# Nanobody variants against a molybdopterin synthase sulfur carrier

The target was the sulfur carrier subunit of molybdopterin synthase from Alphaproteobacteria, a small protein that delivers sulfur during molybdenum cofactor synthesis. The binder was a 126-residue nanobody.

Target sequence: MRLLYFAWIRQQTGIGEEEVPLPTGISDVSGLIEWLRERDANFSTALEDISALRVAVNQEFATFDTKITDRDEVALFPPMTGG

Starting binder: EVQLVESGGGLVQPGGSLRLSCAASGRDSSPDFMAWYRQAPGKGRELVAGILFNFIPLYADSVKGRFTISRDNAKNTLYLQMNSLRPEDTAVYYCAANYNKGYYFDFEDEGLYDYWGQGTLVTVSS

The site on the target comprised a hydrophobic strand surface (Phe6, Ala75, Phe77), a helical edge (Trp8, Arg10, Gln11), the Gln59 to Phe61 loop and the tail from Pro78 to Gly83.

Every structure and effect reported here was computed, not measured. Numbering is sequential along each chain and follows no antibody scheme. Each candidate carried replacements in the parent, the best binder up to that point, and was compared with it.

## 1. Phe105Ile

Phe105Ile, in the binding loop CDR3, left predicted binding about the same. Neither the aromatic nor the smaller branched version could be placed reliably on the target, so the starting binder remained the parent.

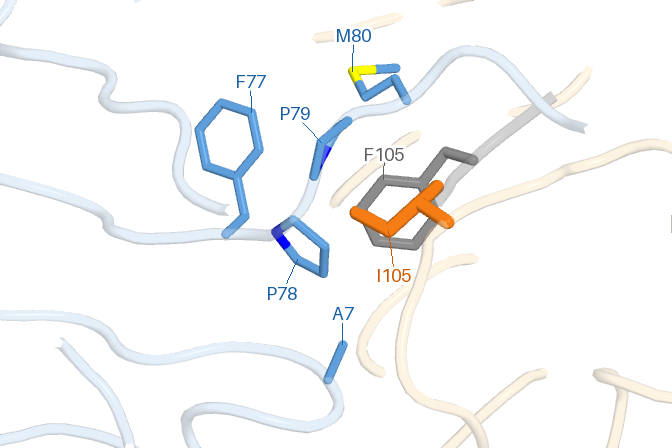
Phe105Ile, with the old side chain gray, the new one orange, and target Ala7 and Phe77 to Met80 blue. The close-ups each come from a single predicted structure, whose polar contacts are dashed; the text counts only contacts that most of the models share.

## 2. Asp32Ser + Asp106Glu

In predicted binding, Asp32Ser + Asp106Glu made the candidate inferior to the parent. It removed a CDR1 charge and lengthened a CDR3 acid. Without a dependable pose for either binder, the loss went unexplained.

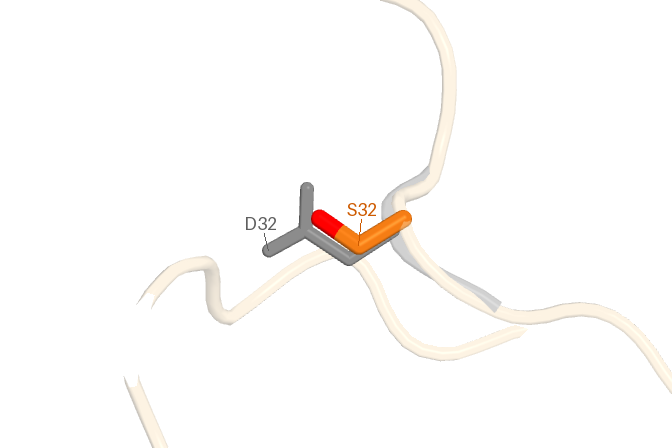
Asp32Ser, with the parent laid onto the candidate's pose.

## 3. Lys101Ser

The expected effect of Lys101Ser, in CDR3, was neither stronger nor weaker binding. Unlike the parent, the candidate had a defined pose, with the serine against target Ala7 and its backbone hydrogen-bonded to that of Trp8. It was not carried forward.

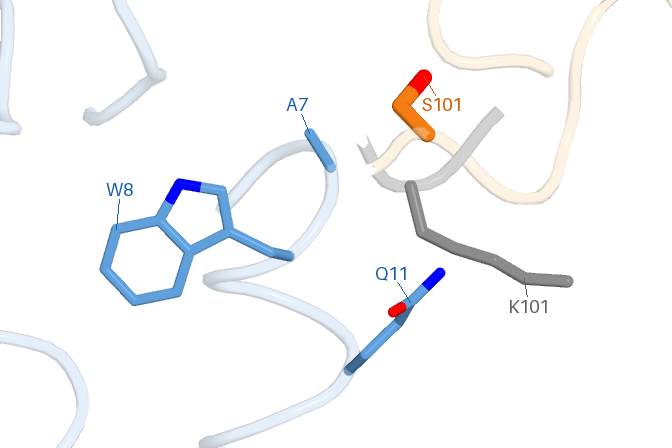
Lys101Ser beside target Ala7, Trp8 and Gln11.

## 4. Tyr104Asn

With Tyr104Asn, modelled target engagement was reduced. Losing a broad aromatic surface in CDR3 may have mattered, but both poses were too uncertain to tell.

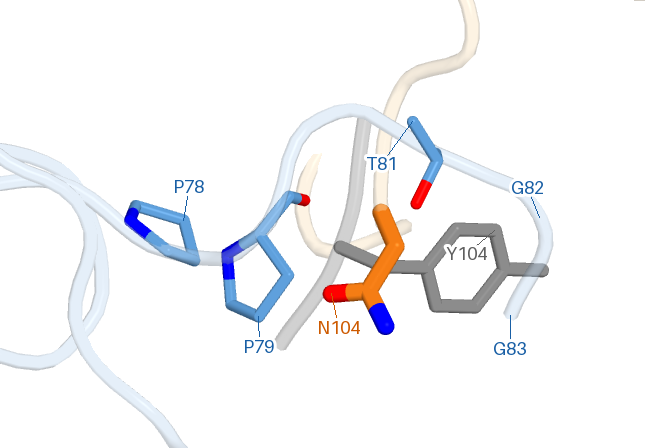
Tyr104Asn beside target Pro78 to Gly83.

## 5. Ile56Leu + Phe105Ile

The Ile56Leu + Phe105Ile variant gained predicted affinity and became the parent. An uncertain pose gave way to a defined one, with Leu56 of CDR2 against target Phe61, Phe77 and Met80. Binder Ile105 rested on target Pro78 and Met80, and its backbone hydrogen-bonded to those of Pro79 and Thr81.

Both aliphatic side chains thus met nonpolar partners. Since Phe105Ile alone had been neutral, the leucine probably mattered, by itself or together with the isoleucine.

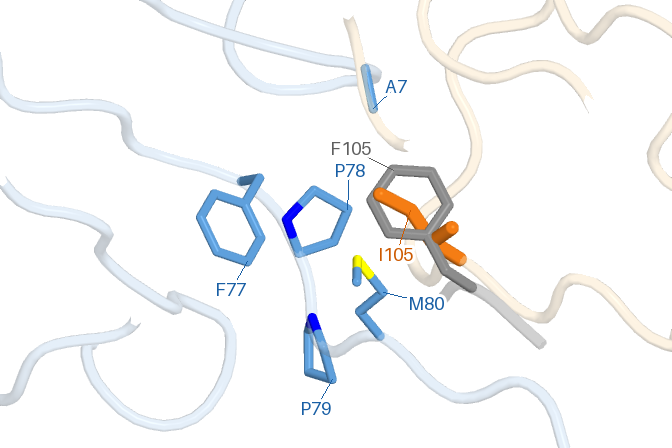
Phe105Ile beside target Ala7 and Phe77 to Met80.

## 6. Ser29Arg

When Ser29Arg was introduced into CDR1, predicted binding held steady. The serine had no lasting target contact, and the arginine only brought its positive charge near that of target Arg10. The parent kept serine.

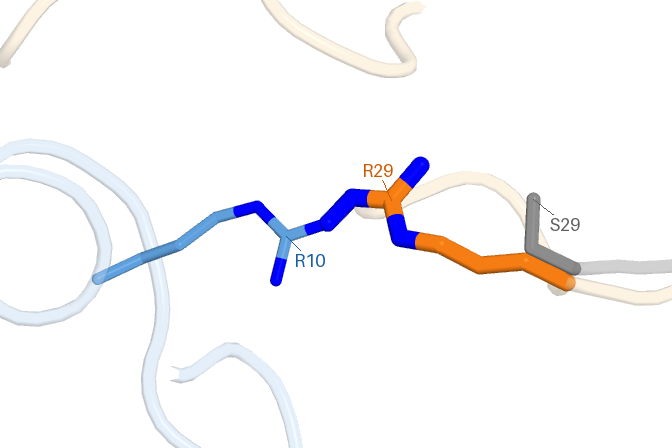
Ser29Arg near target Arg10, with the parent laid onto the candidate's pose.

## 7. Glu108Gly

Next came Glu108Gly, in CDR3, which helped predicted binding and was carried forward. The glutamate had leaned on target Gly82, which the glycine only grazed. Elsewhere, binder Phe55 reached target Ala75, and binder Asp106 gained a hydrogen bond to the backbone of target Gly83. Shedding bulk and charge may have let the tail settle more comfortably.

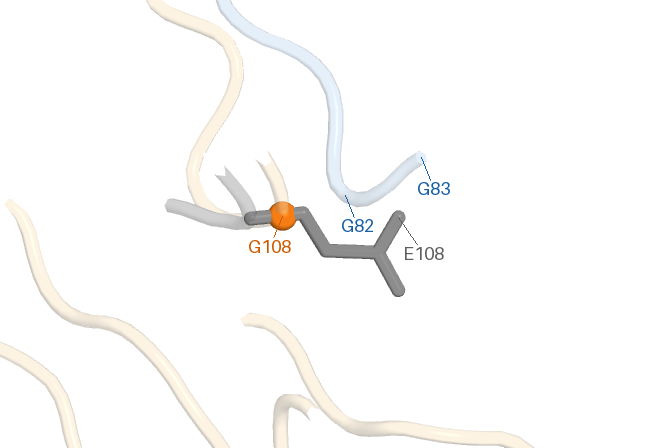
Glu108Gly beside target Gly82 and Gly83.

## 8. Leu58Glu

Leu58Glu, in CDR2, made the candidate a poorer predicted binder than the parent. Leucine had covered target Thr81 and Gly82, whereas glutamate merely brushed Met80 and Gly83. Although some packing appeared elsewhere, binder Leu47, Leu52 and Phe55 lost target Gly82, Met80 and Ala75, respectively. A carboxylate, which favors water, probably made a poor support for the tail.

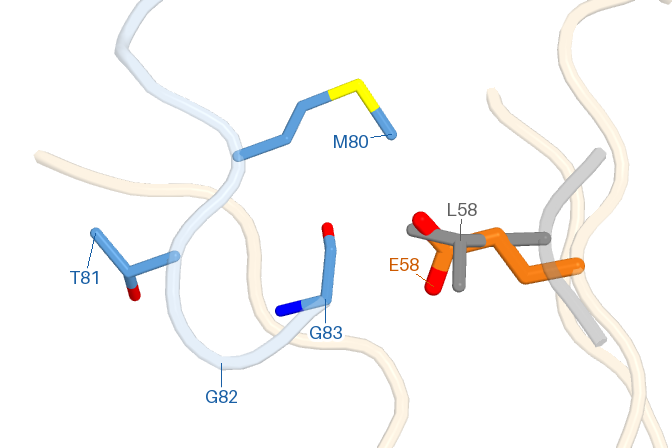
Leu58Glu beside target Met80 to Gly83.

## 9. Leu56Ile + Phe107Leu

The expected effect of Leu56Ile + Phe107Leu was much weaker binding. Ile56 retained target Phe61 and Phe77, and Leu107 in CDR3 retained the backbone hydrogen bond with target Thr81, but both positions lost Met80. Uncovering that methionine was a plausible cause, though the two replacements could not be separated.

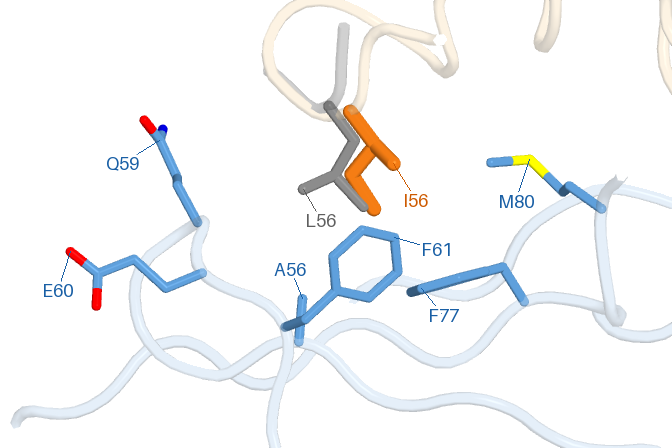
Leu56Ile near target Phe61, Phe77 and Met80.

## 10. Leu56Tyr

With Leu56Tyr, modelled engagement was sharply reduced. The tyrosine kept target Phe61 and Met80 but traded Phe77 for target Ala56. Binder Asp32 also left target Phe6, and binder Asn100 lost its hydrogen bond to target Gln11. The larger, polar-tipped ring seemed a poor fit for the space leucine had filled.

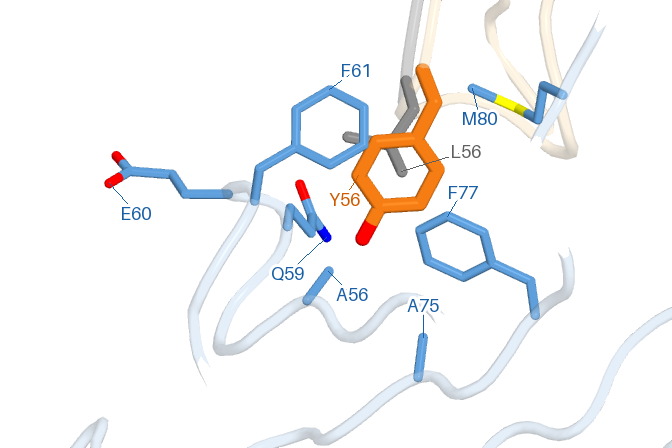
Leu56Tyr among target Ala56, Phe61, Phe77 and Met80.

## 11. Asn100Leu

The Asn100Leu variant lost predicted affinity. This CDR3 asparagine had hydrogen-bonded to target Arg10 and, through its backbone, to Gln11, while leucine found no stable partner. Binder Lys101 took over the Gln11 bond but approached the like charge of Arg10. The helical edge apparently preferred a polar side chain here.

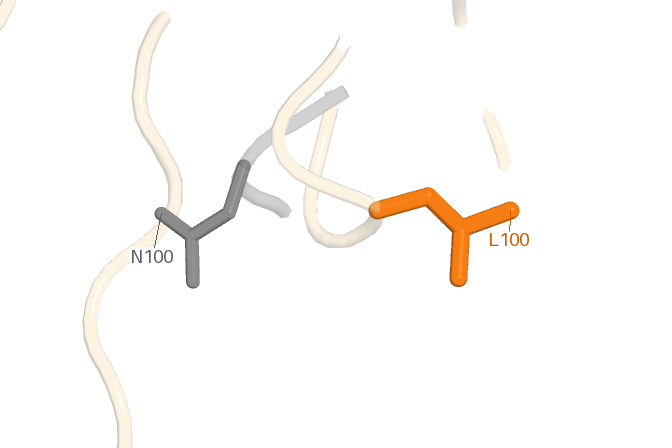
Asn100Leu, with the parent laid onto the candidate's pose.

## 12. Leu52Ile

When Leu52Ile was introduced into CDR2, predicted binding declined steeply. Both isomers touched target Phe6, Phe77 and Met80, but binder Leu56 lost Met80. Branching closer to the backbone may have disturbed a tight cluster, although the contacts hardly explained so large a drop.

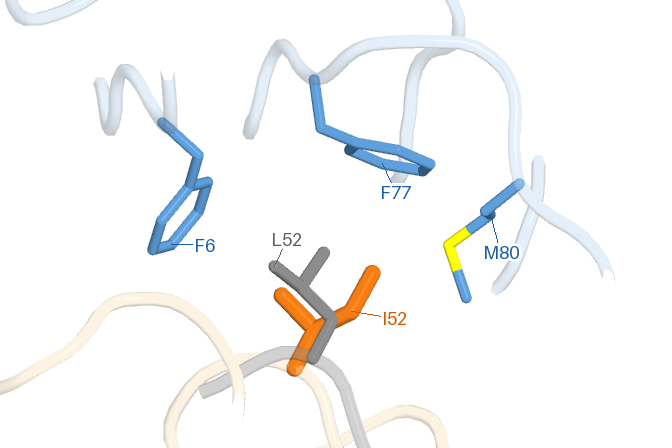
Leu52Ile among target Phe6, Phe77 and Met80.

## 13. Ser29Arg

Ser29Arg came up again, now in the parent carrying Gly108. It helped predicted binding and was carried forward. Where serine had no persistent contact, arginine this time packed against target Arg10. Arginines can stack despite their like charges, which may explain the gain. Given the earlier neutral result, the benefit seemed to depend on context.

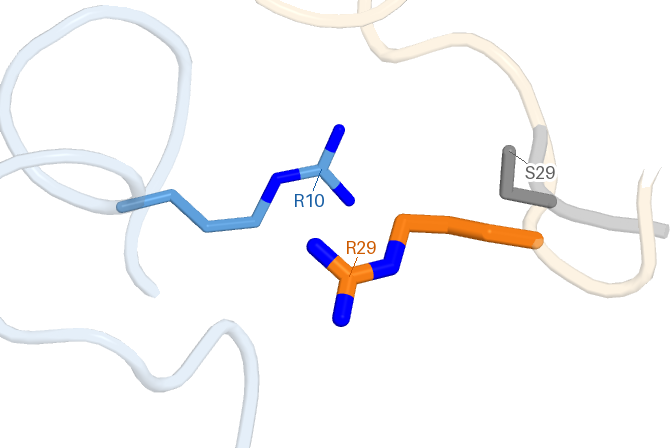
Ser29Arg beside target Arg10.

## 14. Phe55Trp + Gly102Ala

In predicted binding, Phe55Trp + Gly102Ala made the candidate far inferior to the parent. In CDR2, tryptophan kept target Gln59 and Ala75 but exchanged Phe6 for Leu4 and Ala56. In CDR3, alanine made a backbone hydrogen bond with target Trp8, which glycine had only skimmed. Binder Phe33 lost target Ala7 and Pro78. Added bulk at either position could have been responsible.

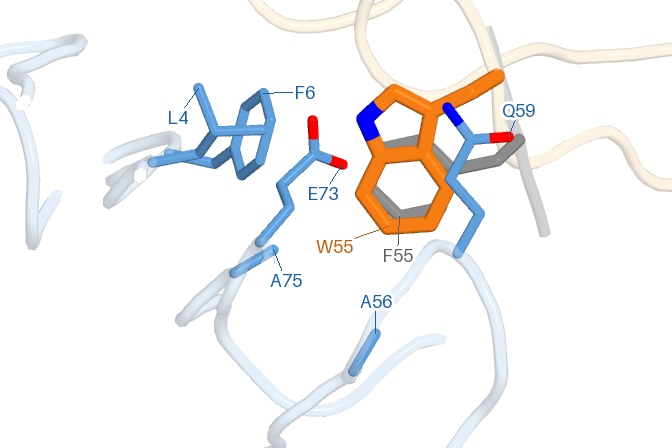
Phe55Trp among target Leu4, Phe6, Ala56, Gln59 and Ala75.

## 15. Tyr104Ser

The expected effect of Tyr104Ser was weaker binding. The ring had lain on target Pro79 and Thr81, while serine scarcely reached Ala7. Neighboring CDR3 residues gained contacts, but binder Arg29, Asp32 and Phe33 lost some. Together with the asparagine result, this suggested that a small polar residue could not substitute for the ring.

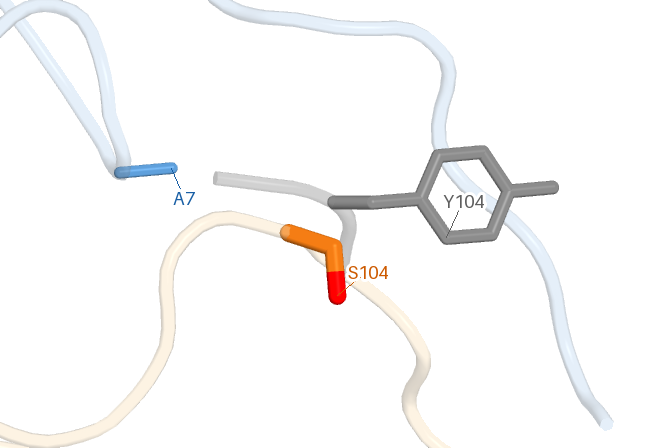
Tyr104Ser near target Ala7, with the parent laid onto the candidate's pose.

## 16. Leu58Tyr + Ile105Asp

With Leu58Tyr + Ile105Asp, modelled engagement was greatly reduced, and no reliable pose remained. Both original residues had held the target's tail, Leu58 at Thr81 and Gly82, and Ile105 along Pro78 to Thr81. A charge facing target Pro78 and Met80 was plausibly costly, but the bulkier tyrosine may also have contributed.

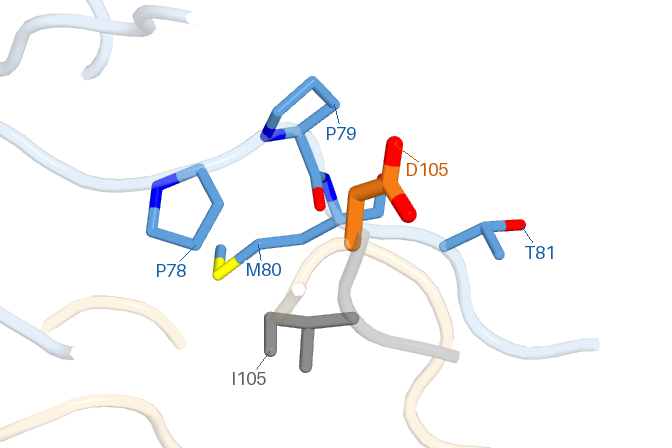
Ile105Asp beside target Pro78 to Thr81, with the candidate laid onto the parent's pose.

## 17. Gly102Met

The Gly102Met variant lost much of its predicted affinity. Glycine had sat lightly against target Ala7, Trp8 and Pro78. As with alanine, a backbone hydrogen bond to Trp8 appeared while binder Phe33 lost target Ala7 and Pro78. The repetition suggested that a side chain here reshaped the loop at the expense of CDR1 packing.

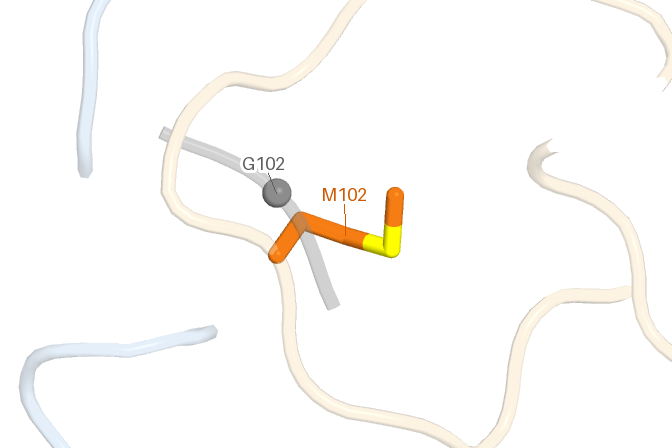
Close-up of Gly102Met in the binder.

## 18. Ile105Tyr

When Ile105Tyr was introduced, predicted binding fell sharply. Tyrosine kept target Pro78 and Met80 and added packing and a hydrogen bond at Ala7, but lost the backbone bond with Pro79. Binder Asp32 and Phe33 gave up their own Ala7 contacts, and binder Arg29 no longer packed against target Arg10. The longer side chain may have crowded CDR1 aside.

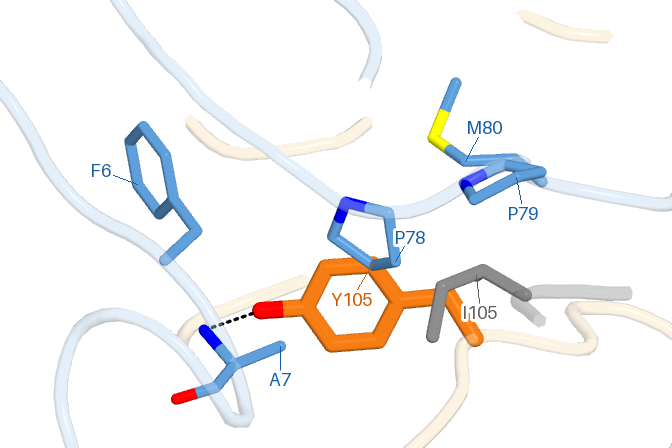
Ile105Tyr among target Phe6, Ala7 and Pro78 to Met80.

## 19. Phe55Ile

Phe55Ile hurt predicted binding badly. Phenylalanine had spanned target Phe6, Gln59 and Ala75, whereas isoleucine lay along Gln59, Glu60 and Phe61 in a shifted pose. Binder Arg29 moved from target Arg10 toward Arg2, and binder Asp32 lost its bond to target Ala7. The flat ring probably helped to fix the binder's orientation.

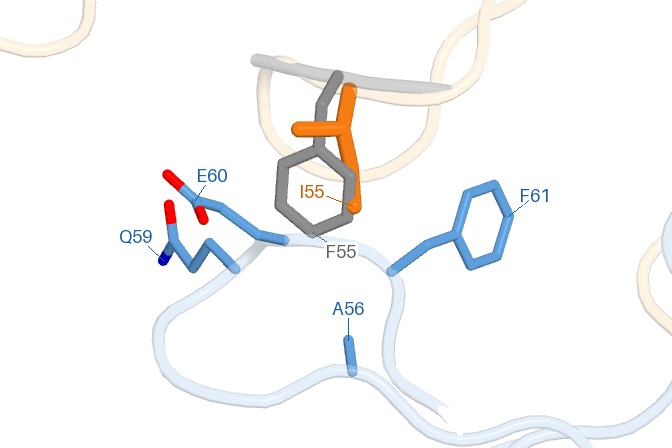
Phe55Ile near target Ala56 and Gln59 to Phe61, with the parent laid onto the candidate's pose.

## The resulting design

The best design was candidate 13, carrying Ser29Arg + Ile56Leu + Phe105Ile + Glu108Gly. Its predicted binding was far better than the starting binder's, and its interface was modelled with moderate confidence.

Final binder: EVQLVESGGGLVQPGGSLRLSCAASGRDRSPDFMAWYRQAPGKGRELVAGILFNFLPLYADSVKGRFTISRDNAKNTLYLQMNSLRPEDTAVYYCAANYNKGYYIDFGDEGLYDYWGQGTLVTVSS

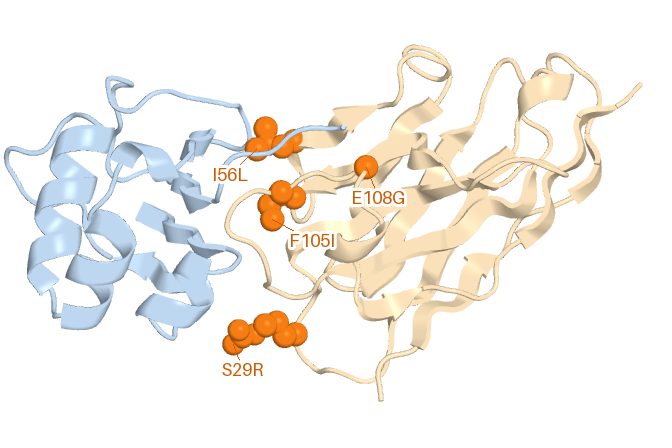
The whole complex, with the target pale blue, the binder pale orange and side chains that differ from the start as orange spheres.

## What this target wants from a binder

The predictions favored a closely fitted hydrophobic cluster around target Met80, built from binder Phe33, Leu52, Leu56, Ile105 and Phe107. The two leucines also covered target Phe77, and binder Phe55 extended the patch to target Phe6 and Ala75. Hydrophobicity alone was not enough: isoleucine at binder position 52 or 55 and tyrosine at 56 or 105 all fared far worse.

Along the target's tail, the favored binder made backbone hydrogen bonds through Ile105 and Phe107, packed with aliphatic Leu58 and aromatic Tyr104, and had glycine at 108. At the helical edge it was polar, with Asp32 forming a salt bridge to target Arg10, Asn100 meeting target Gln11, and Arg29 helping in the context where it packed against Arg10.

The predictions argued against glutamate at binder position 58, leucine at 100, bulk in place of Gly102 and small polar residues at 104. They also disfavored gaining a local hydrogen bond at the cost of established packing nearby.